# Fitting a nanobody to a NUDIX hydrolase

The surface this nanobody covers combines strands, helices and loops, with hydrophobic patches set among acidic and basic side chains. It belongs to a NUDIX family hydrolase from the Terrabacteria group. All structures and binding effects described here come from computation, and none has been measured.

Target sequence: MKELWDAYDKDINKQELTLVRGEKIPKGYYHLVSEIIVYHKDKIILLTQRSFDKKIAPGLYEASSSGSVLKGETPLEAAKRELYEETGIKVTELIPTYKEIHEEFQTIFYGFIAKVDIQKDSIVLQKEETINYIWLSKEELLKLIQTDKYIPSHIKRLKEGLEKLDD

Starting nanobody: ELQLVESGGGLVQAGGSLTVSCAASGRIYGIDAMGWSRQAPGKERELVAGISTSGITYYADTVKGRFTISRDNAKNTLYLQMNSLKPEDTAMYYCAAIFFLGRGDYSAYWGQGTQVTVSG

In silico complex, binder last:
């Protein structure tokens, strides 16, 4: 089954074109991606680890969850859905952090923070996608991103989100 | 602006070898991996090989053992060495800059492609 996305222009106006995951996005059109950082009351951040069975970038970490905004969704709705599907975390509110347009990838990223007070071992992973999770302090995370174990394209936006954790 | 320019395609007899290359220029920051996809007429696009920024490689089962992906970071050039070519390898070959979307999926920025035709 093919995943569908609404198309947007650079000013984030929804267009009548439907995009298909994996197909080329026509020039002048963009899709939306939501990115969520989970921040615990104990001042630690959830990281999820990609399965070693993934074709590309097996075993890399991400803080914490991300995914495409589906056709008919808002970025906020997609963020809540992706977070629940990937980690089992249900939230009623998310704190918006950034909005960033990447011309080369024709993608507009919406950043969020989920502040949580959950049991640290209550994470329910999507087994075929994610094999592990860990909790790191901000300092530990900043060290991890200097290694080859973190998804490189997320690092700049991660740093922007990290600056807003204690606002 | 990121530009990906493929070259090296052509006509080759079955059992032969061919190297295709991809010159990357412009804004190439933030790329998670690079790779080669192919699309034959009437078929869906298939990722045949990839290489991450840390050098971890991926190969589709249909090309494993026959194709080798490599890169020259000094020249910002990606290569695909294709050996033991079969008529089934006939396709347009696209260089891709790969961006991870989470949930094990990706989005890609594509070049214009270079045609590889395997006769015989």
């Amino acid at each position: 089954m093919k995943e569908l996305w609404d198309a947007y222009d650079k000013d984030i106006n929804k267009q009548e074109l439907t995009l298909v995951r994996g197909e080329k996005i026509p020039k002048g059109y963009y899709h939306l991606v939501s990115e969520i950082i989970v921040y615990h009351k104990d001042k630690i951040i959830l990281l999820t680890q990609r399965s070693f069975d993934k074709k590309i970038a097996p075993g890399l970490y991400e803080a914490s969850s991300s995914g495409s905004v589906l056709k008919g969704e808002t970025p906020l709705e997609a963020a809540k859905r992706e977070l629940y599907e990937e980690t089992g975390i249900k939230v009623t509110e998310l704190i918006p952090t950034y909005k960033e347009i990447h011309e080369e990838f024709q993608t507009i990223f919406y950043g969020f923070i989920a502040k949580v007070d959950i049991q640290k071992d209550s994470i329910v992973l999507q087994k075929e996608e994610t094999i592990n999770y860990i909790w790191l302090s901000k300092e530990e995370l900043l060290k991890l991103i200097q290694t080859d174990k973190y998804i490189p394209s997320h690092i700049k936006r991660l740093k922007e989100g990290l600056e807003k954790l204690d606002d | 602006e990121l530009q990906l320019v493929e070259s090296g395609g052509g006509l080759v007899q079955a059992g032969g070898s061919l190297t295709v290359s991809c010159a990357a220029s412009g804004r190439i920051y933030g790329i998670d991996a690079m790779g080669w996809s192919r699309q034959a007429p009437g078929k869906e696009r298939e990722l045949v090989a990839g290489i991450s920024t840390s050098g971890i490689t991926y190969y589709a089962d249909t090309v494993k053992g026959r194709f080798t992906i490599s890169r020259d970071n000094a020249k910002n050039t990606l290569y695909l060495q294709m050996n033991s070519l079969k008529p089934e390898d006939t396709a347009m070959y696209y260089c891709a800059a790969i961006f991870f979307l989470g949930r094990g999926d990706y989005s890609a920025y594509w070049g214009q492609g270079t045609q590889v035709t395997v006769s015989g």

Residues are numbered sequentially along each chain, without an antibody numbering scheme. Each mutant is built on, and compared with, the best design so far, called the working design.

## 1. G30D

Binder G30, in CDR1, only grazes target S153. With aspartate here, predicted affinity is neither gained nor lost, so glycine stays. D30 also just brushes S153, probably too peripheral for its charge to matter.

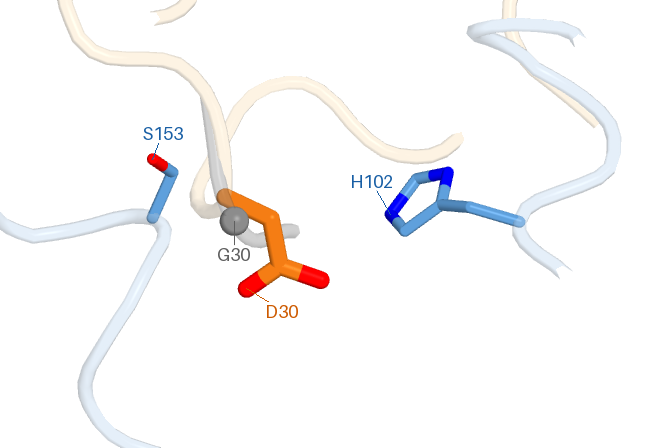
G30D near target H102 and S153, with the old residue gray, the new one orange and target residues blue. The close-ups each come from a single predicted structure, whose polar contacts are dashed; a bond that most other predictions lack is treated as absent in the text.

## 2. T53S and R103K

Binder T53, in CDR2, scarcely reaches target P152. R103, in CDR3, forms salt bridges with target E82 and E85, rests against E86 and lies near the like-charged R81. Applied together, the replacements are predicted to favor binding, and both enter the working design.

The pose shifts, and S53 settles against target P152. K103 keeps the salt bridges, avoids target R81 and hydrogen-bonds to target Q126 and the S66 backbone. Better seating may explain the gain, but neither replacement can be credited alone.

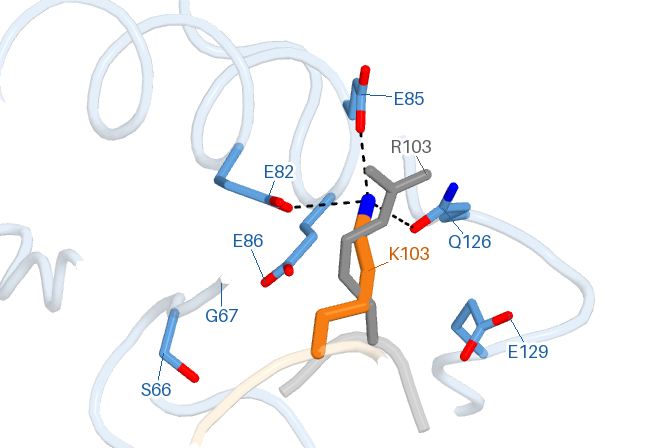
R103K among target S66, E82, E85, E86 and Q126.

## 3. F100L

Binder F100, in CDR3, nestles among target R50, I56, A57, I151 and H154. With leucine in its place, binding is expected to increase, and the replacement is kept.

L100 still contacts target R50, I56 and I151 and retains its backbone hydrogen bonds to target S153 and H154. The smaller hydrophobe may fit more comfortably, and the gain comes even though binder K103 loses its salt bridges.

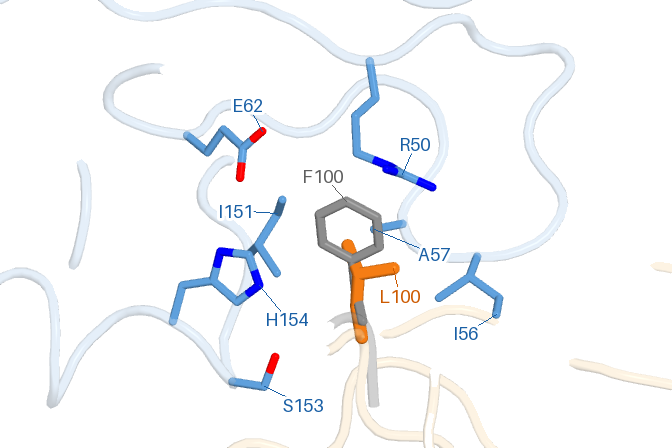
F100L with target R50, I56, I151, S153 and H154.

## 4. D32K

Binder D32, in CDR1, hydrogen-bonds to both the side chain and the backbone of target S153. The lysine mutant is predicted to underperform the working design by a wide margin and is discarded.

No reliable pose emerges, so its contacts cannot be read. A long, positive side chain presumably cannot stand in for a short hydrogen-bond acceptor.

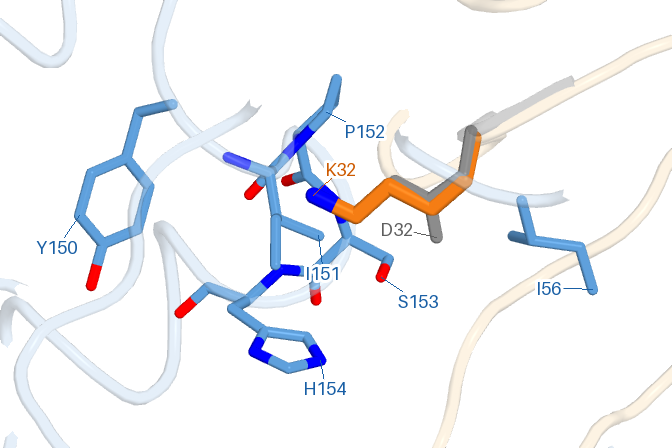
D32K laid onto the earlier design's pose, near target P152, S153 and H154.

## 5. G104D

Binder G104, in CDR3, hydrogen-bonds through its backbone to target R21. The calculation places the aspartate mutant above the working design, which it replaces.

D104 makes a salt bridge with target K54, and the backbone of binder K103 gains a hydrogen bond to target R50. These additions seem to outweigh the nearby negative charge of target E129.

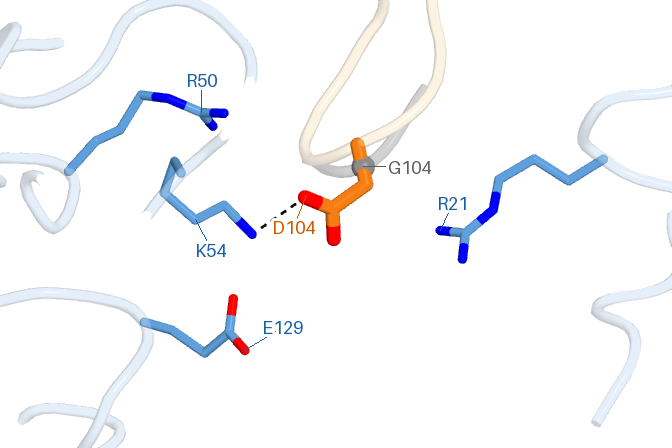
G104D with target R21, R50, K54 and E129.

## 6. Y29L

Binder Y29, in CDR1, lies against target H102, F105 and K156 and hydrogen-bonds to the histidine. The replacement brings no real gain or loss in computed affinity, and tyrosine remains. L29 touches the same residues without the hydrogen bond, suggesting that the bond adds little.

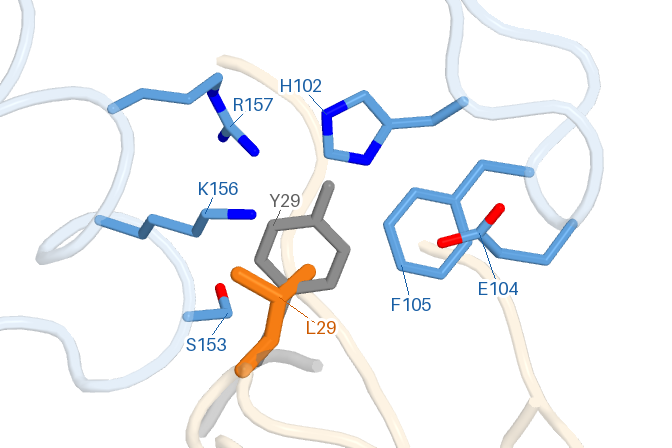
Y29L beside target H102, F105 and K156.

## 7. F99L

Binder F99, in CDR3, leans on target F105. In the working design, leucine here is predicted to disfavor binding and is not kept.

L99 actually reaches more widely, to target H102, F105, F109 and S153. However, binder L101 leaves target F105, and hydrogen bonds to target H31 and the E104 backbone disappear. Losing the flat ring may unsettle the surrounding loop.

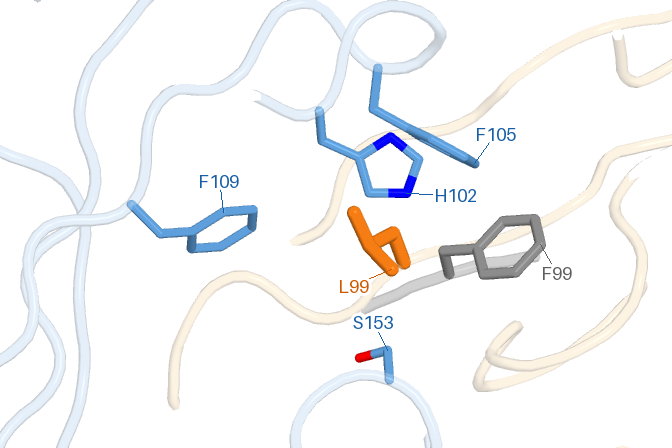
F99L with target H102, F105, F109 and S153.

## 8. D32L

Here leucine replaces binder D32, the hydrogen-bonding partner of target S153. Binding is expected to fall sharply relative to the working design, so aspartate stays.

Again the binder cannot be placed with confidence. Leucine is uncharged and close to aspartate in size, so the likely problem in both mutants is the missing carboxylate.

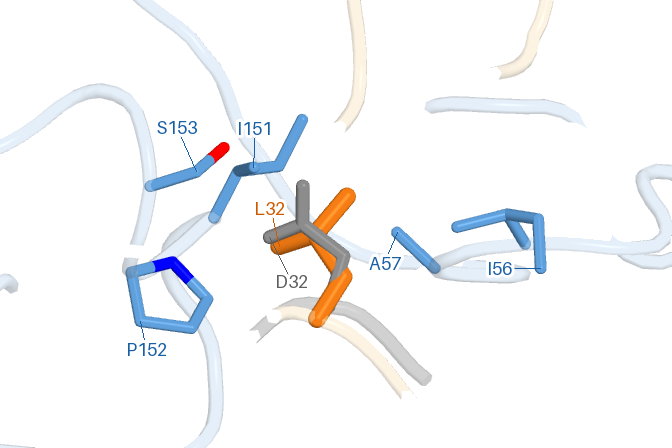
D32L near target I151, P152 and S153.

## 9. A33Q

Binder A33, in CDR1, has no consistent contact with the target. The glutamine mutant is predicted to outbind the working design and is carried forward.

Q33 hydrogen-bonds to the backbone of target K55 and A57 and lies against the I56 between them. The longer side chain apparently spans a gap that alanine cannot. Elsewhere, binder R27 gains a salt bridge with target E104, and CDR2 picks up contacts with target A57 and G59.

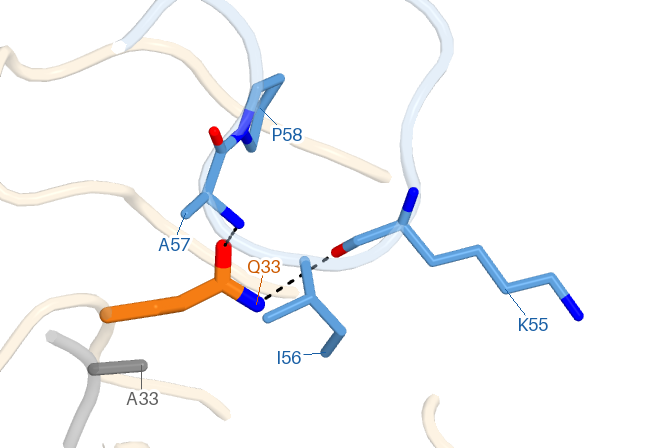
A33Q alongside target K55, I56, A57 and P58.

## 10. I98L and Y106K

Binder I98 and Y106, both in CDR3, press against target I56. Modelling puts the double mutant below the working design, and neither replacement is adopted.

L98 and K106 still touch that isoleucine, but the newly gained R27 salt bridge and CDR2 contacts of the binder vanish. Lysine may cover a hydrophobe poorly, or leucine's shape may fit less well; the effects cannot be separated.

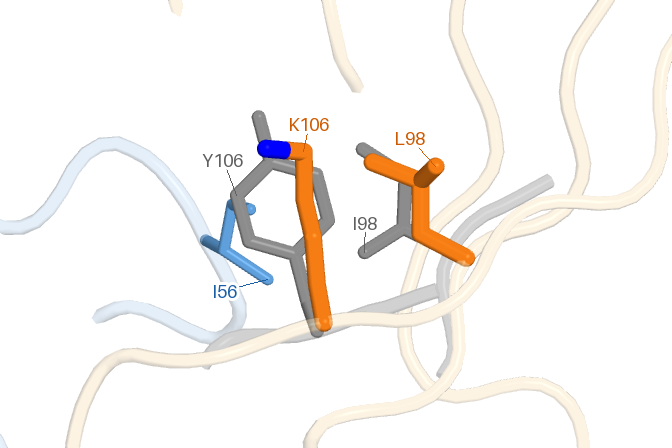
I98L and Y106K around target I56.

## 11. F99R

Arginine now replaces binder F99, the neighbor of target F105. As a result, predicted affinity is essentially unchanged, and phenylalanine is retained. R99 contacts target F105 and S153. Its flat guanidinium group may substitute for a ring in a way that leucine cannot.

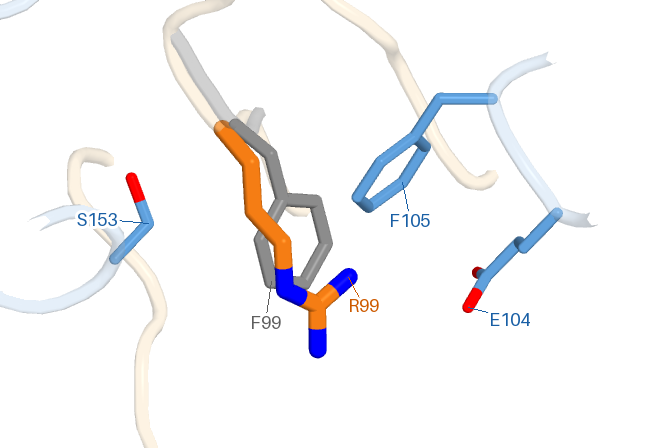
F99R with target E104, F105 and S153.

## 12. D105F

Binder D105, in CDR3, sits against target W5 and R21. The replacement is binding-neutral in the model, so aspartate remains. The phenylalanine meets the same residues, which suggests that this position tolerates quite different chemistry.

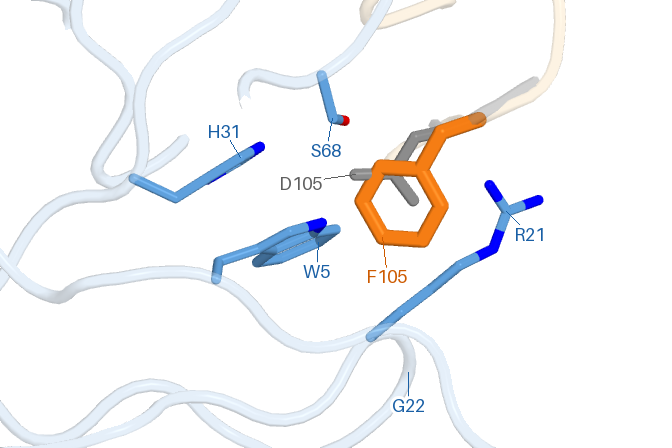
D105F beside target W5, R21 and H31.

## 13. S54T

Binder S54, in CDR2, rests on target D148. With threonine here, binding is expected to decrease, and the working design keeps serine.

T54 adds contacts with target L60 and K149, but its CDR2 neighbors lose theirs with target A57, G59 and P152. Branching next to the backbone may nudge the loop out of place.

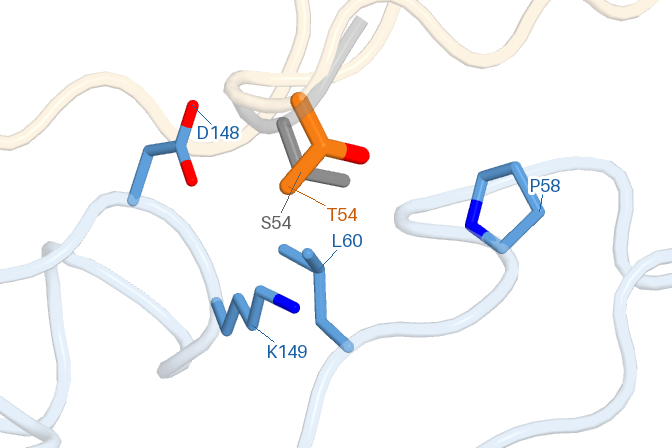
S54T with target L60, D148 and K149.

## 14. K103R

Binder K103 touches target E86 and hydrogen-bonds to target Q126 and, through its backbone, to target R50 and S66. With arginine restored, the binder roughly matches the working design in predicted binding, and lysine stays.

R103 keeps those contacts and adds salt bridges to target E82 and E86, to no evident benefit. This hints that T53S mattered in mutant 2, although the surrounding sequence has since changed.

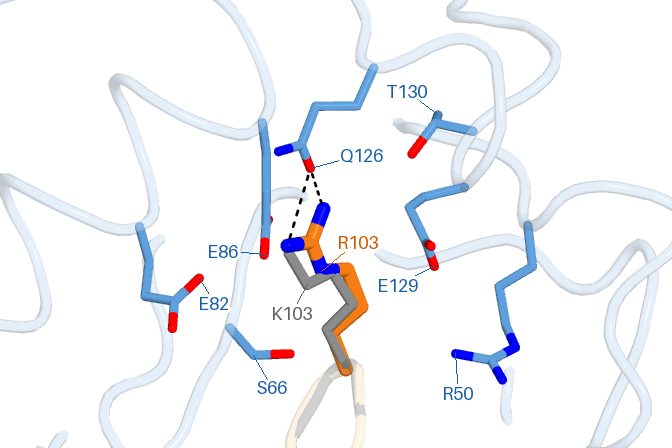
K103R among target R50, S66, E82, E86 and Q126.

## 15. T57V

Binder T57, in CDR2, makes only glancing contact with target P58. The prediction places the valine mutant level with the working design, which is left unchanged. V57 has no persistent target contact, so the position probably contributes little.

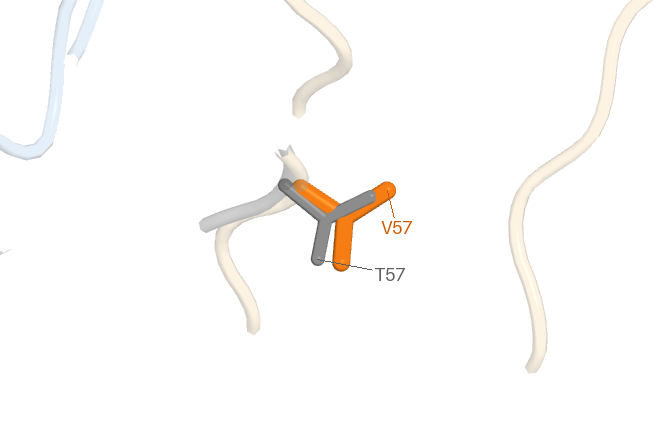
T57V, with no target residue close enough to draw.

## 16. S54E

Glutamate replaces binder S54, next to target D148. Computed affinity neither rises nor falls appreciably, and serine is retained.

E54 touches target D148 and K149, forming a salt bridge with the lysine that the adjacent acid may offset. Tolerance of this longer residue suggests that threonine's trouble is shape rather than size.

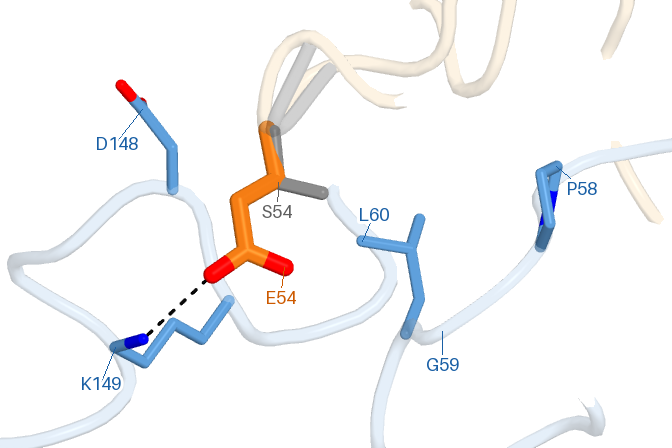
S54E with target L60, D148 and K149.

## What this target wants from a binder

The best design carries A33Q, T53S, F100L, R103K and G104D, and is predicted to bind far better than the starting nanobody, with a confidently modelled interface.

Final sequence: ELQLVESGGGLVQAGGSLTVSCAASGRIYGIDQMGWSRQAPGKERELVAGISSSGITYYADTVKGRFTISRDNAKNTLYLQMNSLKPEDTAMYYCAAIFLLGKDDYSAYWGQGTQVTVSG

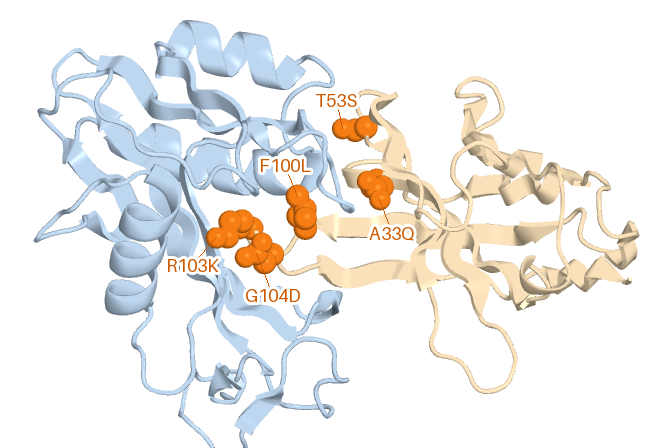
The final complex, with the target pale blue, the binder pale orange and side chains that differ from the start as orange spheres.

Above all, the predictions favor keeping binder D32 hydrogen-bonded to target S153. Next to it they favor glutamine at 33, reaching the backbone of target K55 and A57, while binder I98 and Y106 cover target I56. In CDR3 they prefer leucine over phenylalanine at 100, aspartate at 104 facing target K54, and a side chain with a flat group at 99 against target F105. Either lysine or arginine serves at binder position 103, and positions 29, 30, 57 and 105 tolerate the replacements tried.

In the binder, the predictions argue against lysine or leucine at 32, leucine at 99, threonine at 54, and I98L combined with Y106K. An extra contact or salt bridge does not guarantee a predicted gain, particularly when neighboring residues lose their own hold on the target.